Designing a minibinder against SdhE

A lone tryptophan sits among the hydrophobic and acidic side chains of a mostly helical site on our target, the FAD assembly factor SdhE from Arthrobacter. What does such a surface ask of a 92-residue minibinder? Every structure and change in binding described here is computed rather than measured.

The target: MEASHLDKQRKLTWLAIRTADLNLQDVWVRYFSLAGSVDEYELDAYLHGLIVLPPLECDLIAEAVNELIDEIPPLPRAPYRADLST

The starting binder: DAVAILRELIADAAERSQRIRAANGEPRFSLDPDRLSVEPVDPRPDGRRRLRVRSGSGSTAFFELDGLLRAAAGRGHSLTPEELRAAVAALQ

Computed backbone of the complex, before any changes:
């Protein structure tokens, strides 16, 4: 049960990274700033499904990805005409 | 100063990771900066240098020096490797 959740976590983390167009080096630096102990090669291998990491490290990687996603500026929104008269 | 920056980075890592570490059954990092100890450890086989940080609760974490410099720069701090090493020595 937990092993299948960890692999699903990996796949969805990778999807989040690719969808948000995040740089793996930036992800690793952010993860490292959370006191993560996995090196950049191991992070890359984990995301590609080549190795398994302890659950703590997987969660720290996910937090790093989410912190980076939260820092992406919101896309500009189209104004209604009324917004331009104020 | 470099000592304050290093304490800030360690405290921030502890605070931001605390919820996740607790959910994984890990001990809580102490947030008391006067109870932290920092020491260099042997480099990784590829030559990358690391620090061991011990909390007042006995928890440990490892930080890579190059990662700390990049994290400081990402927060807008200008910190040289020499300043970081001096800050580590001051905290030992």
């Amino acid at each position: 049960m937990e092993a299948s959740h960890l692999d699903k976590q990996r796949k969805l983390t990778w999807l989040a990274i690719r969808t948000a167009d995040l740089n793996l080096q930036d992800v690793w630096v952010r993860y490292f700033s959370l006191a993560g102990s996995v090196d950049e090669y191991e992070l890359d291998a984990y995301l590609h499904g080549l190795i398994v990491l302890p659950p703590l490290e997987c969660d720290l990687i996910a937090e790093a990805v989410n912190e980076l996603i939260d820092e992406i500026p919101p896309l500009p929104r189209a104004p209604y005409r009324a917004d331009l008269s104020t | 100063d470099a000592v304050a920056i290093l304490r800030e980075l360690i405290a921030d890592a502890a605070e931001r990771s605390q919820r996740i570490r607790a959910a994984n059954g890990e001990p809580r990092f102490s947030l008391d900066p006067d109870r932290l100890s920092v020491e260099p450890v042997d480099p990784r086989p590829d030559g990358r240098r690391r620090l061991r940080v011990r909390s007042g609760s006995g928890s440990t974490a490892f930080f890579e020096l190059d990662g700390l410099l990049r994290a400081a720069a990402g927060r807008g701090h200008s910190l040289t490797p020499e300043e970081l090493r001096a800050a580590v020595a001051a905290l030992q």

Each mutant is made from, and compared with, the best design so far, which we call the reference.

Begin with S17A/E26G. Binder S17, in helix 1, grazes target L34 and L60, while binder E26, in a loop, rests against target L56. Is predicted binding up, down or flat? Down. The mutant finds no convincing position on the target. Glycine may give up the leucine contact and loosen the loop, but we cannot separate the two replacements.

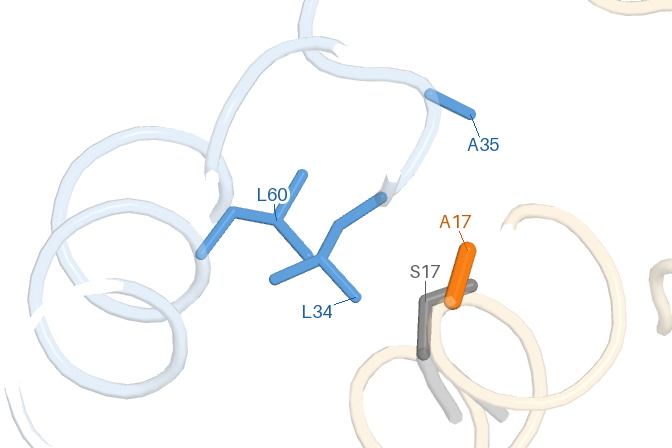
S17A beside target L34, A35 and L60, with the old side chain gray, the new one orange and the target's residues blue. Here and below, any dashes link polar atoms that lie close in one sampled model; a bond that most other predictions lack is treated as absent in the text.

Binder R21, in helix 1, hydrogen-bonds to the backbone of target L34 and A35. After R21Q, does the binder hold on more or less avidly? Apparently neither; predicted binding is about the same, and the reference stays. The binder shifts, bringing glutamine against target L56 and letting binder S17 bond to the backbone of target L34. Such gains may offset the contacts lost, including those of binder A13 and R16 with that leucine.

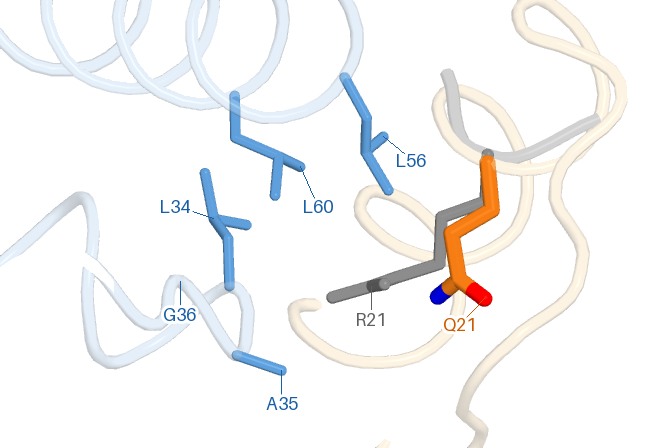
R21Q with target L34, A35, G36, L56 and L60.

Binder R19, on the same helix, forms a salt bridge with target E63. Should R19Y go into an affinity-maturation round? No; it is predicted to undermine binding. No reliable complex emerges, plausibly because tyrosine offers the glutamate no positive charge.

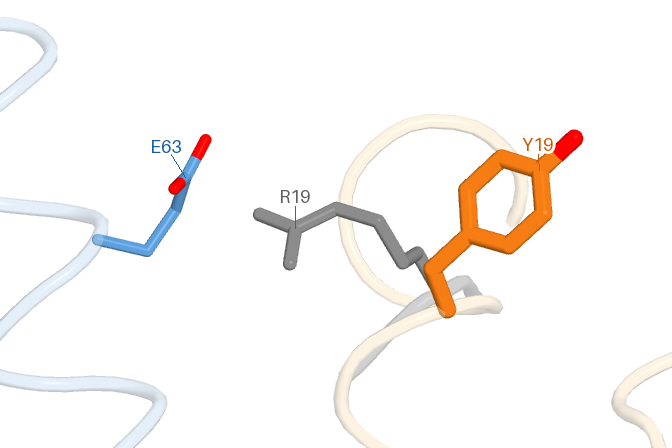
R19Y beside target E63.

Binder loop residue R48 only brushes target D39 and E40. Would leaving R48Q off the panel mean missing a better binder? No, it is predicted to bind about the same, so we keep arginine. Glutamine makes no lasting contact, and there was probably little to lose.

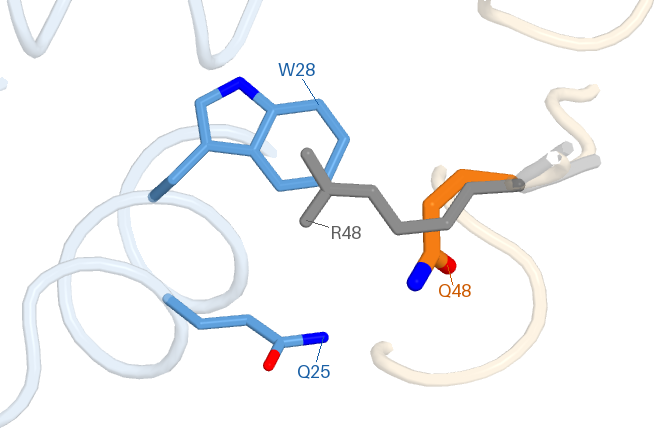
R48Q with target Q25 and W28, the old binder superimposed on the new pose.

Return to binder R21 and its bonds to the backbone of target L34 and A35. What do you predict for complex formation after R21I? It is predicted to be disfavoured, and the binder's placement becomes uncertain. Since glutamine is tolerated, charge seems dispensable; the trouble may be isoleucine's branched shape or its lack of a polar tip.

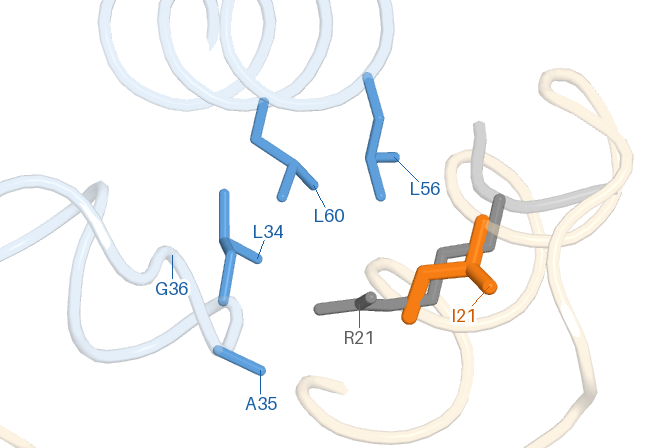
R21I with target L34, A35, G36, L56 and L60.

In helix 1, binder R16 hydrogen-bonds to target S33, lies against L34 and pairs with E67. Binder loop residue F63 touches target A35. If R16L/F63Y were the only difference from the reference, would binding remain the same? No, it is expected to decrease. There is no dependable structure to inspect. Leucine cannot reproduce arginine's polar contacts, a reasonable explanation, though the tyrosine may contribute.

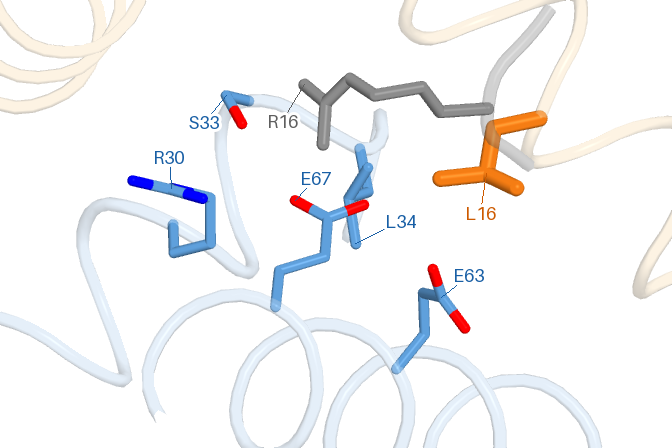
R16L among target R30, S33, L34, E63 and E67.

Now take E26F, at the binder glutamate that leans on target L56. Up, down or flat? Down, by prediction, with no well-defined complex. Phenylalanine beside leucine sounds agreeable, so the old contact does not explain this result.

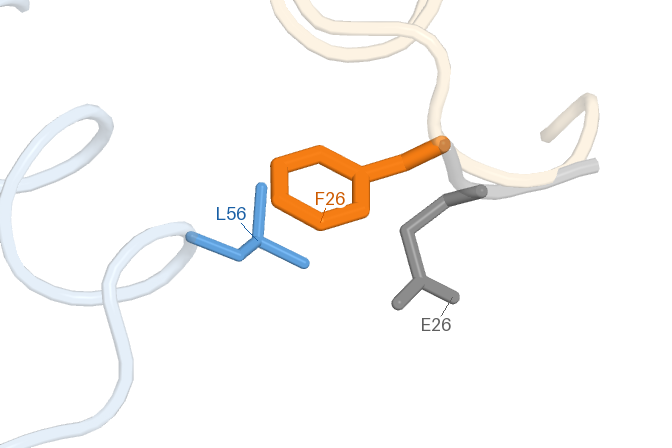
E26F beside target L56.

Binder A13, in helix 1, sits against target L34, and binder R16 engages target S33, L34 and E67. Is binding more or less avid after A13V/R16M? Less avid, the prediction suggests. The mutant cannot be placed with confidence. Methionine forfeits the salt bridge and valine may crowd the leucine; either could be responsible.

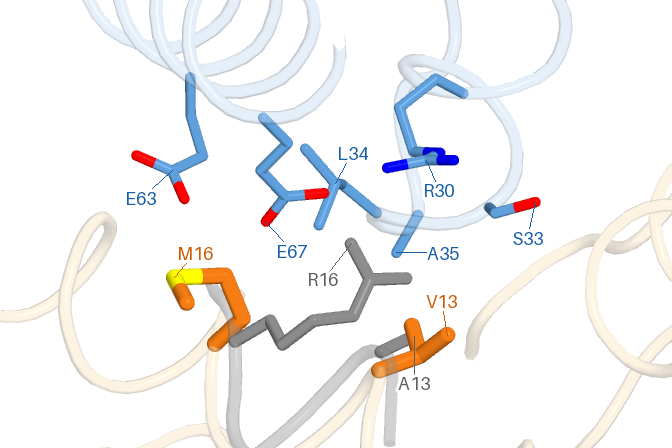
A13V/R16M with target R30, S33, L34, A35, E63 and E67.

A13K/R21G alters the binder alanine next to target L34 and the binder arginine bonded to the backbone of target L34 and A35. Does it belong in a maturation round? No; modelled binding weakens, and no clear arrangement appears. Lysine may be too large, while glycine removes the side-chain bonds and may destabilize the helix.

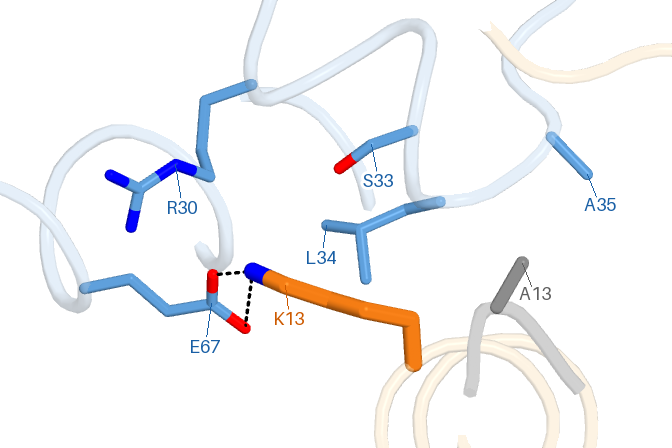
A13K with target R30, S33, L34, A35 and E67.

Binder I20, in helix 1, nestles against target D59, L60 and E63, and binder loop residue E64 lies against target W28 and F32. Would dropping I20N/E64F cost us a better binder? No, drop it; predicted binding declines. The docking is unresolved. Asparagine probably suits the target leucine less than isoleucine does, although the added ring could also interfere.

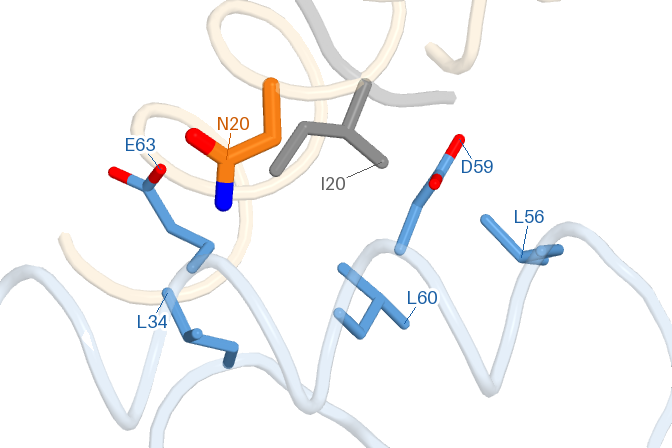
I20N superimposed on the earlier design's pose, with target L34, L56, D59, L60 and E63.

F63R replaces the binder ring that touches target A35. What happens to complex formation? It is predicted to be strongly favoured, and this mutant becomes the reference. Arginine lies along target D39 and forms salt bridges with D39 and E42. Binder F62 and L68 also come against target F32, while binder E64 leaves it. Binder R44 loses its bridge to target D39, and binder N24 its bond to the backbone of target L56. A positive charge near the acidic residues, together with fresh hydrophobic packing, probably outweighs these losses.

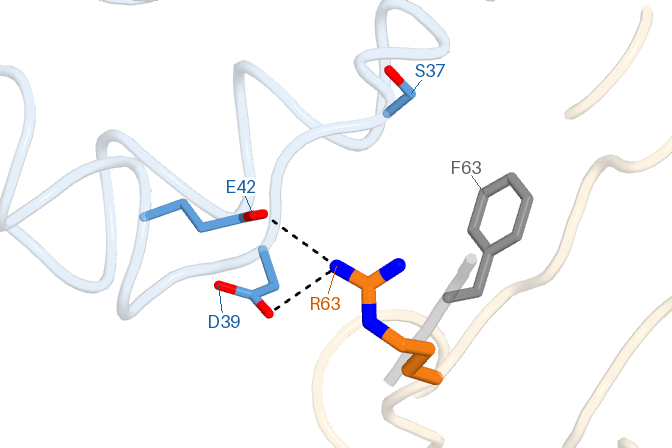
F63R with target S37, D39 and E42, the old binder superimposed on the new pose.

In this reference, binder R16 still engages target S33, L34 and E67, though near the like charge of target R30, and binder E26 still meets target L56. With R16T/E26W as the only difference, would binding hold steady? No, it is predicted to fall sharply, leaving no trustworthy complex. Threonine lacks arginine's reach and charge, and tryptophan may fit poorly, but their shares are unknown.

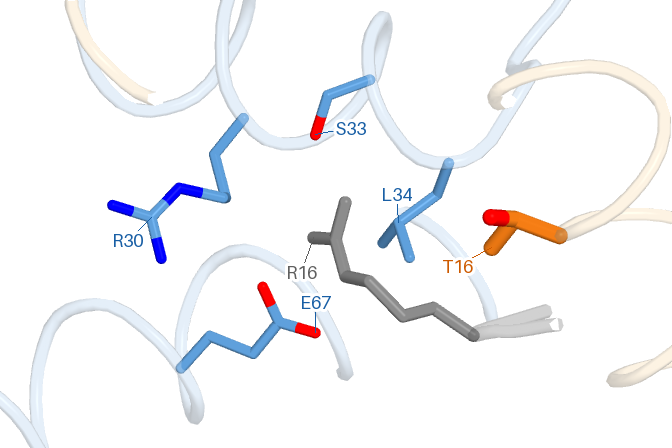
R16T superimposed on the earlier design's pose, with target R30, S33, L34 and E67.

R16F changes that binder arginine alone, with its contacts to target S33, L34 and E67. Up, down or flat? Far down, in the prediction. The binder has no settled position. Any relief from repulsion by target R30 apparently cannot repay the lost hydrogen bonds and salt bridge.

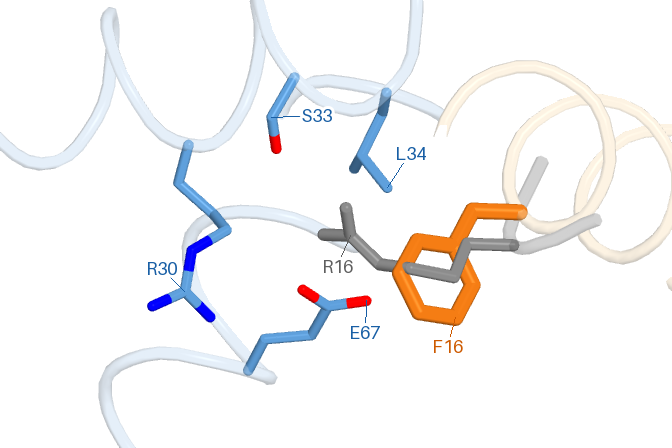
R16F with target R30, S33, L34 and E67.

The binder's F29, in a loop, rests on target A35. After F29N, is the target held more or less avidly? Much less avidly, as modelled, and no credible complex forms. A small polar amide probably cannot cover the alanine as the ring does, and the ring may also support the binder's own loop.

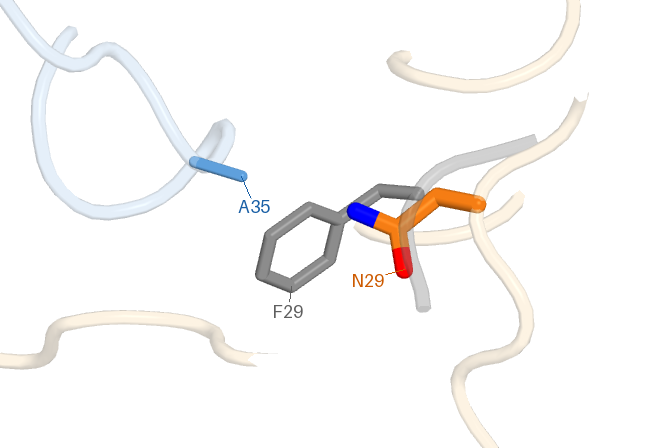
F29N beside target A35.

Binder E64 now lies near the like charge of target E40, while binder L68, in helix 2, touches target F32. Should E64S/L68V go forward to maturation? Yes; it is predicted to boost binding greatly, and it becomes the reference. Both serine and valine sit against target F32. Removing the acid likely eases repulsion, and smaller side chains may accommodate the ring better, but neither replacement can take the credit alone.

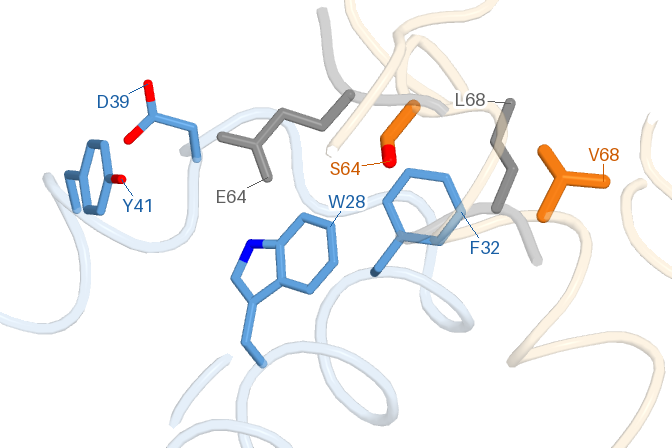
E64S/L68V with target W28, F32, D39 and Y41.

Binder loop residue F62 contacts target F32 and A35. Would we miss a better binder by passing over F62L? No; computed binding drops steeply. Leucine keeps no consistent hold on the target, binder A61 loses target A35, and binder S64 loses target F32. The ring seems both to span this patch and to position its neighbours.

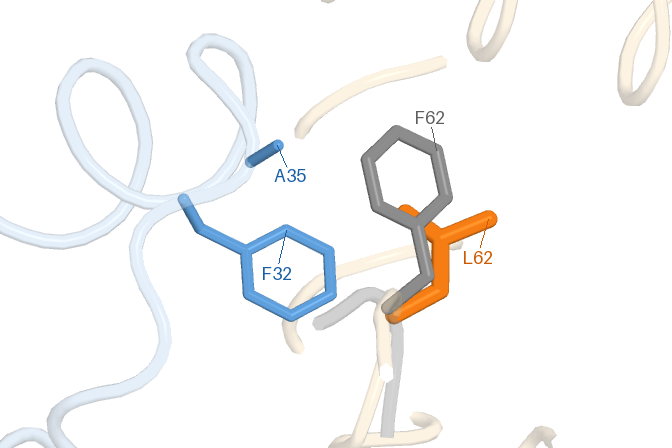
F62L with target F32 and A35.

Binder N24, in helix 1, touches target L56 and hydrogen-bonds to target D59. How would you expect N24L to affect complex formation? It is predicted to be heavily disfavoured, with no secure placement of the binder. Leucine is similar in size but its side chain cannot hydrogen-bond, which suggests that the link to the aspartate matters.

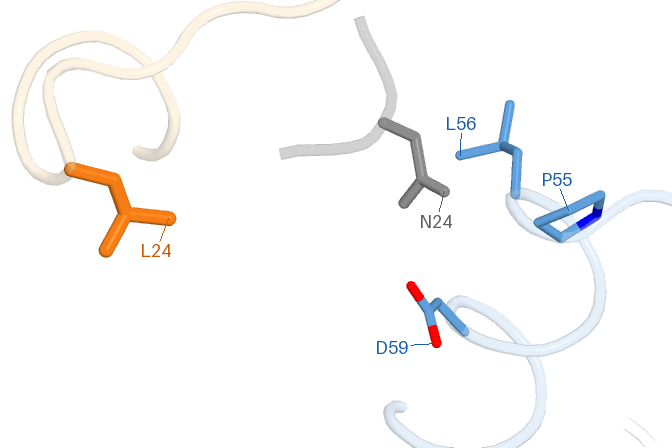
N24L superimposed on the earlier design's pose, with target P55, L56 and D59.

The best design overall carries F63R/E64S/L68V. It is predicted to bind far better than the starting binder, and its interface is modelled with confidence.

Its sequence: DAVAILRELIADAAERSQRIRAANGEPRFSLDPDRLSVEPVDPRPDGRRRLRVRSGSGSTAFRSLDGVLRAAAGRGHSLTPEELRAAVAALQ

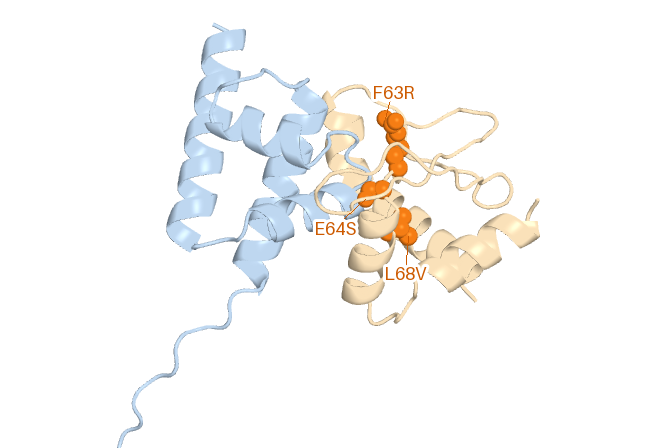
The whole final complex, with the target pale blue, the binder pale orange and the side chains of F63R/E64S/L68V as orange spheres.

So what does this target want? Along binder helix 1, the predictions favor arginine at 16 for target S33 and E67, asparagine at 24 for target D59, and a long polar side chain, arginine or glutamine, at 21. They also prefer arginine to tyrosine at binder 19, although its salt bridge is absent from the final model. The binder's small A13 and hydrophobic I20 seem worth keeping against target L34 and L60, on the weaker evidence of paired replacements.

Around target F32 and A35, the predictions favor aromatic rings at binder 29 and 62, with the compact pair of serine at 64 and valine at 68. They favor arginine at binder 63 too, but its salt bridges do not appear in the final model, so those may not be the whole explanation. They argue against trading the binder helix's polar contacts for hydrophobic ones, shrinking the rings at binder 29 and 62, putting an aromatic at binder 26 and, probably, leaving an acid beside target E40.